# Fitting a nanobody to a lysine-rich patch on a VapC toxin

How does a binder hold on to a surface that is both greasy and charged? This site, on a type II toxin-antitoxin system VapC family toxin from Planctomycetota, combines hydrophobic helix residues with a short strand and lysine-rich loops. Each lysine offers a hydrocarbon stem to pack against and a positive tip that is costly to take out of water.

Target sequence: MILLDTHIWIWYLTKDTKLKERTYKLINLFNQNNEAYISSISIWEICKLHEKGKIKFSLPLRTWLNAALTKGILIQELSTDIYLDSCSLPGNFHGDPADQMIVATARTLNFKLVTYDKNISNYKHVELSSSSTKSSV

Starting nanobody: QVQLVESGGGLVQAGGSLRLSCTASGRTSDINSNAWFRQAPGKEREFLATVDFLMGMMYYMDSVKGRFTISRDKGKNTVYLQMDSLKPEDTAVYYCTAQLESEPGKQYWGQGTQVTVSS

Predicted complex (target, then binder):
């Protein structure tokens, strides 16, 4: 199972060049097997980016999100255990609250996290996908 | 192969507006996104905004959000950058890029157009 951070999910959906070709192929393989997830906090992050004018869409926000969620990436909801872990992450994790939720989701469910974020990729208490920034081939 | 030509640059006073155009030729039906970058003298090239054609999403860097708008005329193979509320720090050479669906990870670049914002 893999968990995408919010930027990886957006870049996957849009085939953005910031997503390395090997990372795209890995996500697509896991997606085809129903093994690729986002945290539900990533939906909230899209909404906040849209509210701030950082992202705009050619469709209304609700319509765009509905279309995005039909592309096979599954949603992992936040649980009590995920919330508790996000507030007691071992070591010094310096990510924002959304990053803490994403990291806690991956840790609690034993998912491999796909990310290019340096704070997350340098964090030693979460399992990373082999296609993250250090191993893209 | 795709070729990109930027136009619409020039001299403008602070607070003014410009609209840049980027016209594509060649394998234009295979383009899945366009982006705008700029480079000021002595500085690194800076990503500004992108539009993707698969999901219809536009993304803006904080330095330009709310002031710049990326858009596309599909029929003319042209991408625009509407630049409003221009500041002297927006002075740069502006570049458009295209990505082809068949060539992931490769970007095609235009030769750039100069924008100069006087105070």
């Amino acid at each position: 199972m893999i968990l995408l951070d919010t930027h990886i999910w957006i870049w996957y959906l849009t085939k953005d060049t910031k997503l390395k070709e090997r990372t795209y192929k890995l996500i697509n393989l896991f997606n085809q097997n129903n093994e690729a997830y986002i945290s539900s906090i990533s939906i909230w992050e899209i909404c906040k980016l849209h509210e701030k004018g950082k992202i705009k869409f050619s469709l209304p926000l609700r319509t765009w999100l509905n279309a995005a969620l039909t592309k096979g990436i599954l949603i992992q909801e936040l649980s009590t255990d995920i919330y508790l872990d996000s507030c007691s992450l071992p070591g010094n994790f310096h990510g924002d609250p959304a990053d803490q939720m994403i990291v806690a989701t991956a840790r609690t469910l034993n998912f491999k996290l796909v990310t290019y974020d340096k704070n997350i990729s340098n964090y030693k208490h979460v399992e990373l996908s082999s296609s993250s920034t250090k191993s893209s081939v | 192969q795709v070729q990109l030509v930027e136009s619409g640059g020039g001299l403008v006073q602070a607070g003014g507006s410009l609209r840049l155009s980027c016209t594509a030729s060649g394998r234009t039906s295979d383009i899945n996104s366009n982006a705008w970058f700029r480079q000021a003298p002595g500085k690194e090239r800076e990503f500004l905004a992108t539009v993707d054609f698969l999901m219809g999403m536009m993304y803006y860097m904080d330095s330009v959000k709310g002031r710049f708008t990326i858009s596309r005329d599909k029929g003319k193979n042209t991408v625009y950058l509407q630049m409003d509320s221009l500041k002297p720090e927006d002075t740069a050479v502006y570049y458009c890029t295209a990505q082809l669906e068949s060539e992931p990870g490769k970007q095609y670049w235009g030769q750039g157009t100069q924008v100069t914002v006087s105070s």

All structures and outcomes here come from computation, with no experiment behind them. Each mutant is compared with the template, the best design so far. Numbering runs sequentially along each chain and follows no antibody scheme.

## 1. What does E to D at position 101 do?

Result: The mutant is far less likely to bind, by the model. In the template, E101 of CDR3 forms a salt bridge with target K15. Aspartate keeps the charge on a shorter arm, so reach may matter, but the mutant has no reliable pose to check.

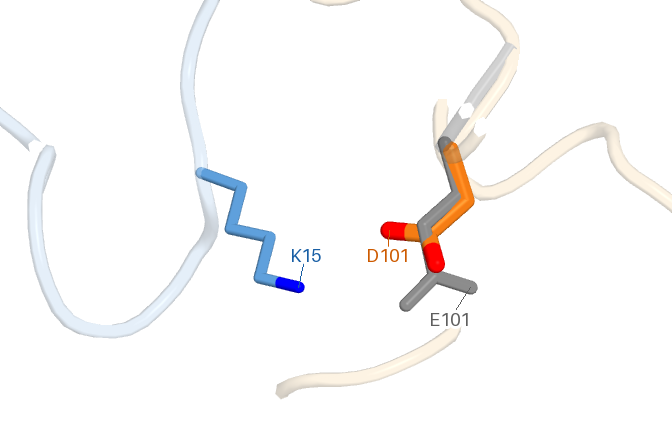
E to D at position 101, overlaid on the template's pose near K15, with the old side chain gray, the new one orange and the target blue. These views use one predicted model apiece and draw its polar contacts as dashes; the description keeps to bonds found in a majority of the models.

## 2. What about L to Q at position 54 with G to T at position 56?

Result: The pair is predicted to destabilize the complex severely. These CDR2 residues originally pack against target K15 (L54) and hydrogen-bond through the backbone to target S58 (G56). The model cannot place the mutant with confidence, and either substitution could be responsible.

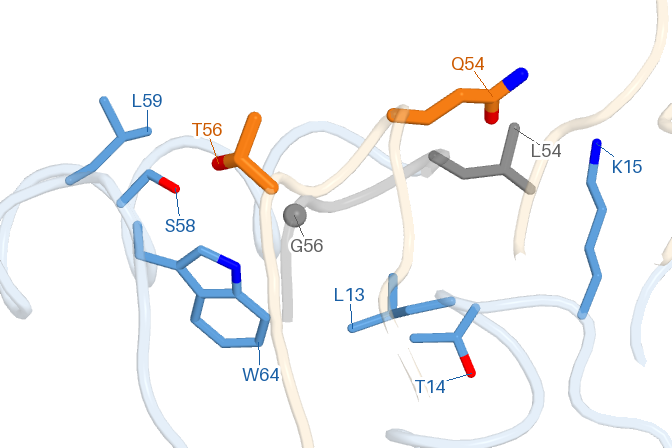
The substitutions at positions 54 and 56, with target L13, T14, K15, S58, L59 and W64.

## 3. How does D to N at position 52 fare?

Result: It outperforms in silico and becomes the template. D52 in CDR2 rests against target T14. Asparagine keeps that contact and adds a hydrogen bond to the T14 backbone, probably because its amide can donate a hydrogen where a carboxylate cannot.

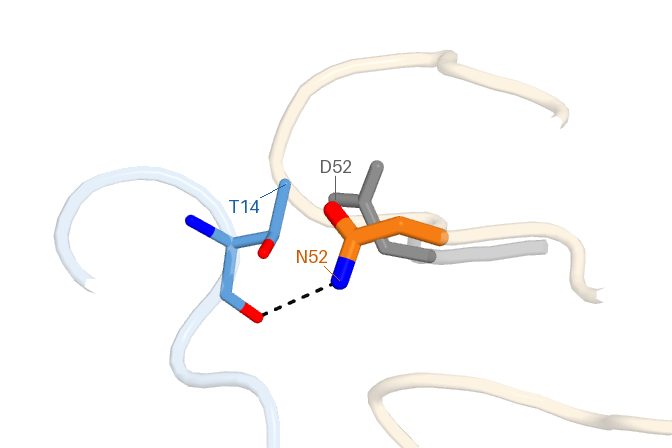
D to N at position 52, beside target T14.

## 4. What follows from G to I at position 56 with M to R at position 58?

Result: This mutant is far inferior by the score. I56 loses glycine's hydrogen bonds to target S58 and only grazes its neighbors. R58 retains the backbone bond to target K56 but gives up methionine's packing on target K56 and F57. Framework F47 gains contact with target K18, yet both CDR2 positions look less well seated.

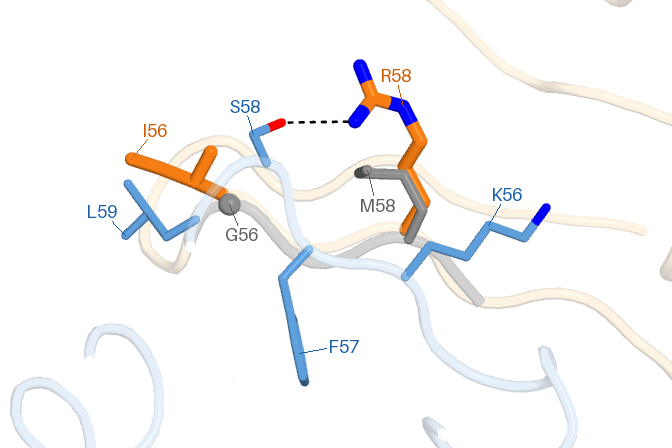
The substitutions at positions 56 and 58, with target K56, F57, S58 and L59.

## 5. And L to K at position 54 with G to N at position 56?

Result: The mutant underperforms in silico. The new lysine leaves target K15 and just brushes L13, while N56 keeps only the backbone-to-backbone bond to target S58. Binder E101 trades its salt bridge to K15 for a backbone hydrogen bond, binder N32 bonds to the target T14 backbone, and binder D62 stops packing on target K54. Charge repulsion near K15 is plausible, though untested alone.

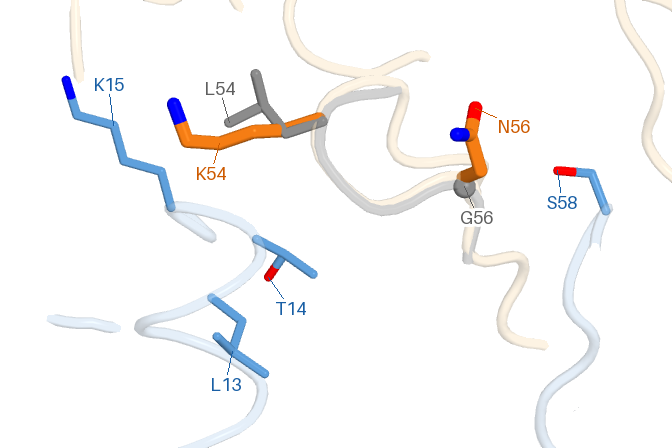
The substitutions at positions 54 and 56, with target L13, T14, K15 and S58.

## 6. What is the effect of M to F at position 57?

Result: It is predicted to destabilize the complex. M57 in CDR2 nestles among target I10, T14, I55 and F57. Phenylalanine touches all of these and W64 too, so the contacts do not explain the decline. A rigid ring may fit less comfortably than a flexible chain.

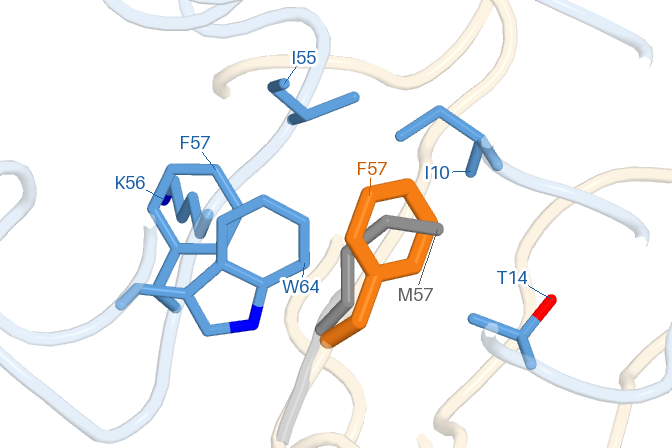
M to F at position 57, among target I10, T14, I55, K56, F57 and W64.

## 7. What comes of E to L at position 101?

Result: The mutant is more likely to bind, by the model, and is the new template. The salt bridge gives way to a glancing contact with target K15. Binder N32 gains a hydrogen bond to the target T14 backbone, while binder Q99 loses one to the T17 backbone. The exposed salt bridge may have been worth little once the cost of shedding water was paid.

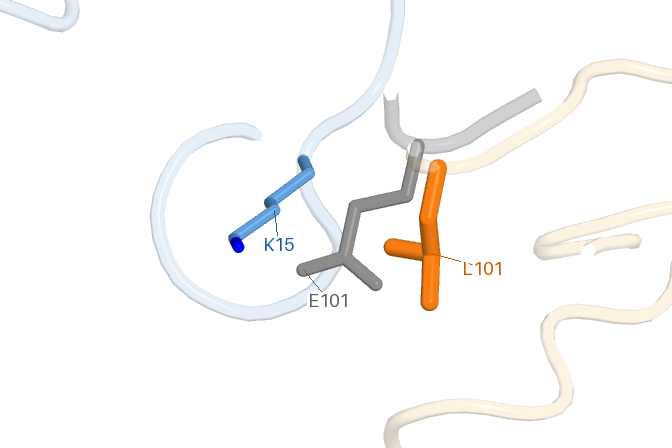
E to L at position 101, beside target K15.

## 8. What does L to G at position 101 do?

Result: Glycine is inferior by the score. It makes no lasting target contact, and the bonds from binder N32 and Q99 to the backbones of target T14 and K15 disappear, although Q99 gains one to T17. Together with the aspartate mutant, this suggests that the position benefits from a longer side chain.

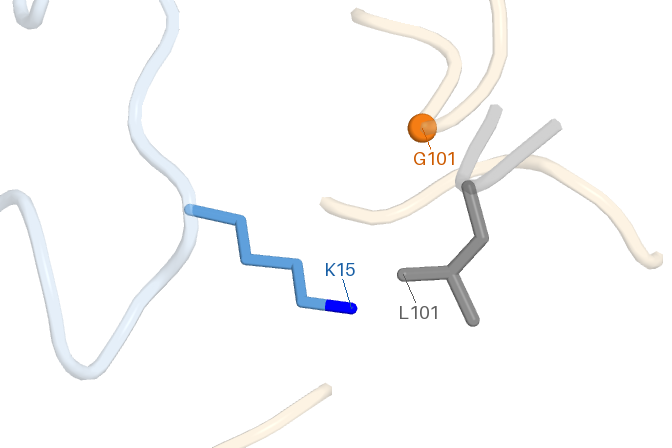
L to G at position 101, beside target K15.

## 9. How about M to G at position 55?

Result: A large destabilization of the complex is predicted. M55 in CDR2 packs against target L13, T14, W64, A68 and K71, and its backbone hydrogen-bonds to W64. Glycine yields no dependable pose, suggesting that this side chain is an anchor.

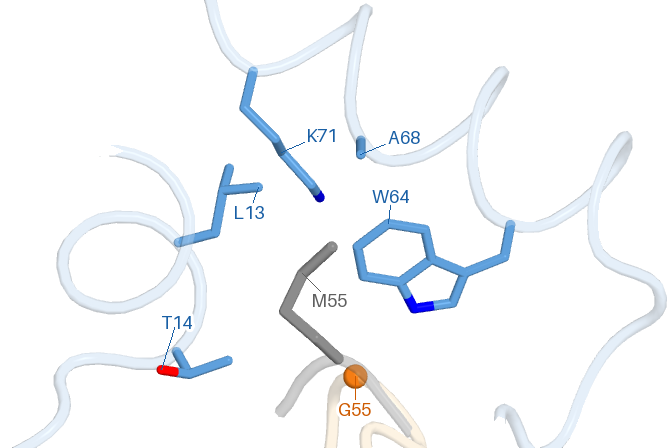
M to G at position 55, overlaid on the template's pose with target L13, T14, W64, A68 and K71.

## 10. How does Y to F at position 59 compare?

Result: The two are about level in silico, so the template stays. Either ring at this CDR2 position lies against target K54 and I55, and the hydroxyl appears dispensable.

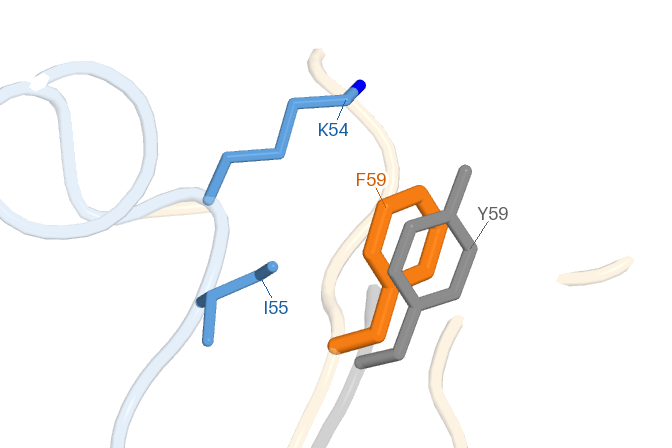
Y to F at position 59, with target K54 and I55.

## 11. What happens with G to E at position 56?

Result: Predicted stability is essentially unchanged, and glycine stays. E56 preserves the backbone pairing with target S58 and also hydrogen-bonds to it through its side chain. Binder N32 gains a bond to the target K15 backbone, while binder M57 loses contact with target I55. Position 56 apparently has room for a side chain.

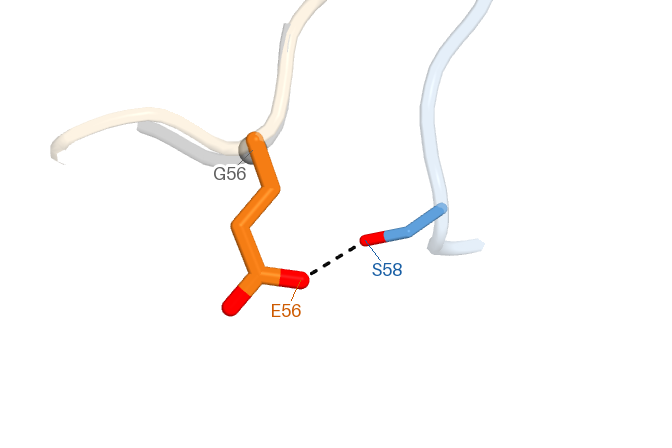
G to E at position 56, beside target S58.

## 12. What about L to I at position 54?

Result: The isomer is less likely to bind, by the model. Leucine's packing on target K15 becomes a faint touch on L13 and T14. Binder N32 loses its bond to the T14 backbone and binder M57 leaves target I55, though binder Q99 gains a bond to target T17. Shape seems to matter here beyond hydrophobicity.

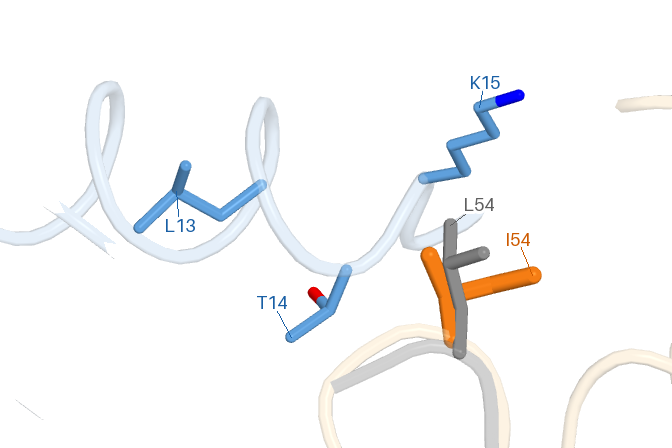
L to I at position 54, with target L13, T14 and K15.

## 13. And N to I at position 52 with G to L at position 56?

Result: The mutant underperforms by a wide margin in silico. I52 still packs on target T14 but cannot make asparagine's hydrogen bond. L56 keeps only the backbone pairing of glycine's bonds to target S58, and packs on S58 and L59. Lost hydrogen bonding may outweigh the new packing, but the substitutions cannot be judged separately.

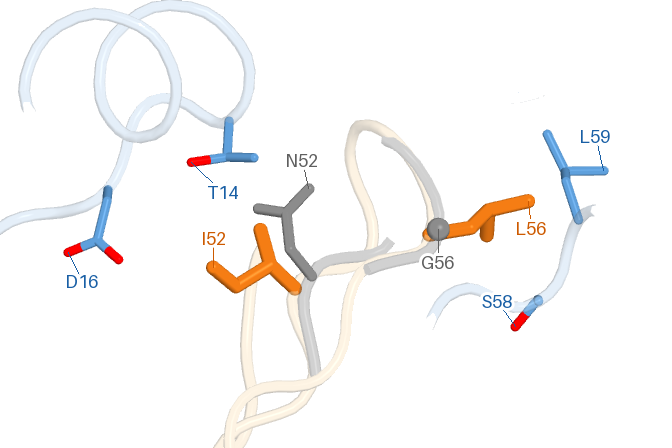
The substitutions at positions 52 and 56, with target T14, D16, S58 and L59.

## 14. What does N to T at position 32 do?

Result: The model predicts a less stable complex. N32 in CDR1 hydrogen-bonds to the target T14 backbone. Threonine, probably too short to reach, makes no persistent contact.

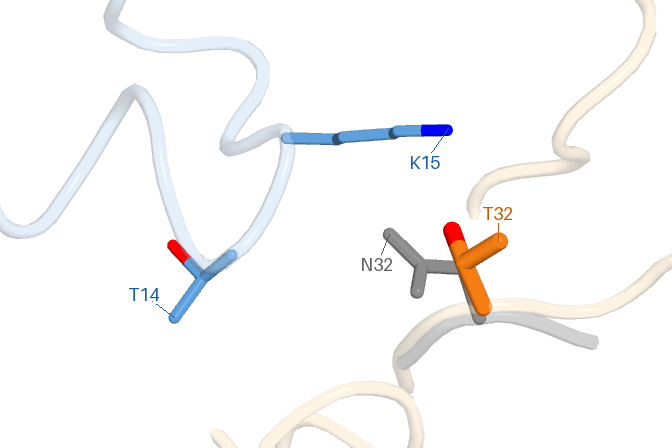
N to T at position 32, near target T14 and K15.

## 15. How does Y to L at position 59 fare?

Result: It is roughly equal by the score, and tyrosine is kept. Leucine lets go of target K54 but still packs on I55, so an aromatic ring seems optional.

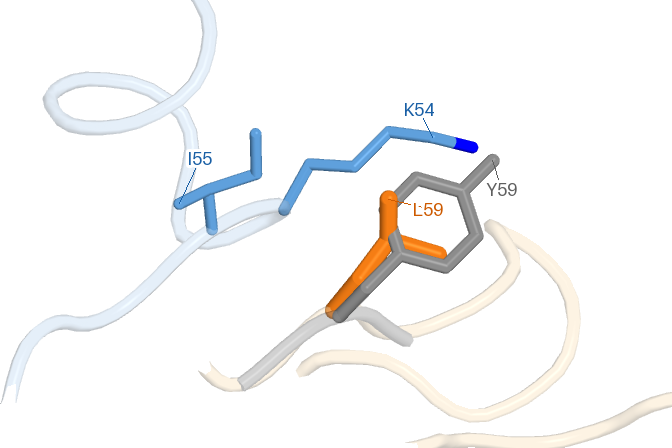
Y to L at position 59, with target K54 and I55.

## 16. What is the effect of G to P at position 105?

Result: The mutant is about as likely to bind, by the model, and is not adopted. Both residues merely skim target T17, so this part of CDR3 probably contributes little.

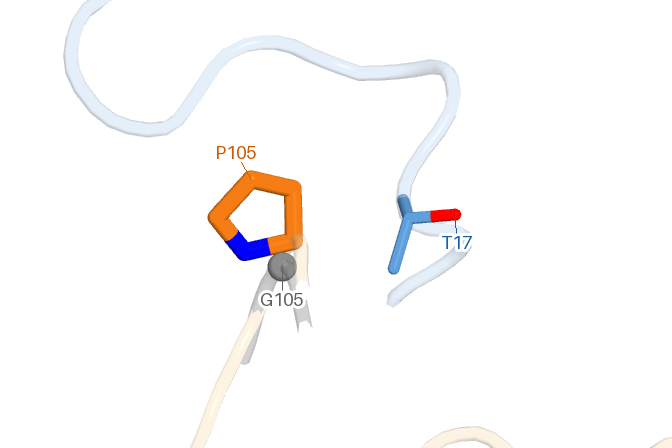
G to P at position 105, near target T17.

## 17. What comes of N to T at position 34 with Q to K at position 99?

Result: The pair is superior by the score and is kept. Position 34 in CDR1 has no consistent target contact before or after. In CDR3, Q99 bonded to the target K15 backbone and packed on T17, whereas K99 hydrogen-bonds to T17. Binder N32 picks up a bond to the K15 backbone, and binder M57 loses contact with target T14. Neither substitution can claim the gain alone.

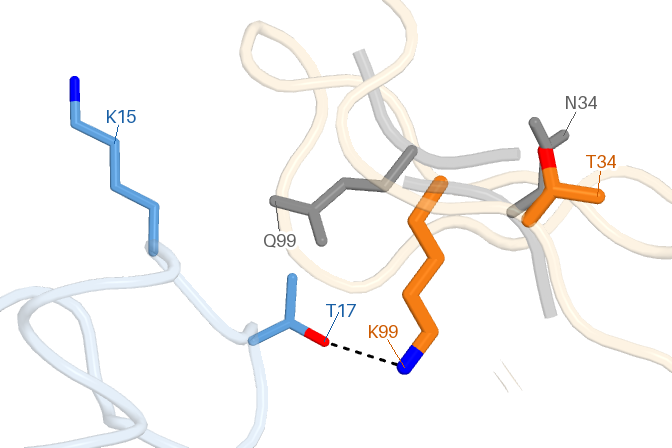
The substitutions at positions 34 and 99, with target K15 and T17.

## What this target wants

The best design carries N to T at position 34, D to N at position 52, Q to K at position 99 and E to L at position 101. It far outperforms the start in silico, with a confidently modelled interface.

Final sequence: QVQLVESGGGLVQAGGSLRLSCTASGRTSDINSTAWFRQAPGKEREFLATVNFLMGMMYYMDSVKGRFTISRDKGKNTVYLQMDSLKPEDTAVYYCTAKLLSEPGKQYWGQGTQVTVSS

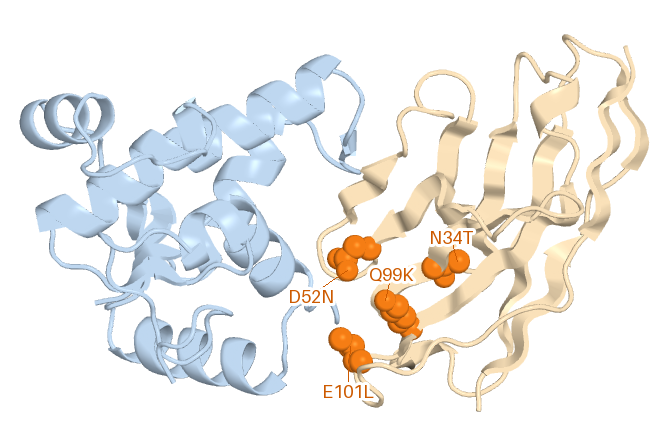
The final complex, with the target pale blue, the binder pale orange and the changed side chains as orange spheres.

The predictions favor a hydrophobic CDR2 core: M55 against the target's helices, flexible M57 against target I10, F57 and W64, and L54 along target K15. Beside it, the backbones of binder G56, M58 and Y60 pair with target S58, K56 and K54, and binder D62 forms a salt bridge to that K54.

Around the core, they favor asparagines at binder positions 32 and 52 to bond with the backbone around target T14. Leucine is preferred at 101, where it ends up packed against target K15, and lysine at 99, bonded to target T17, is favored in company with threonine at 34. Position 59 accepts tyrosine, phenylalanine or leucine, 105 accepts proline, and 56 accepts glutamate.

The model argues against glycine at 55, aspartate or glycine at 101, phenylalanine at 57, isoleucine at 54 and threonine at 32. Threonine, isoleucine, asparagine and leucine at 56 appear only in double mutants that underperform, so they and their partner substitutions remain suspect without individual proof.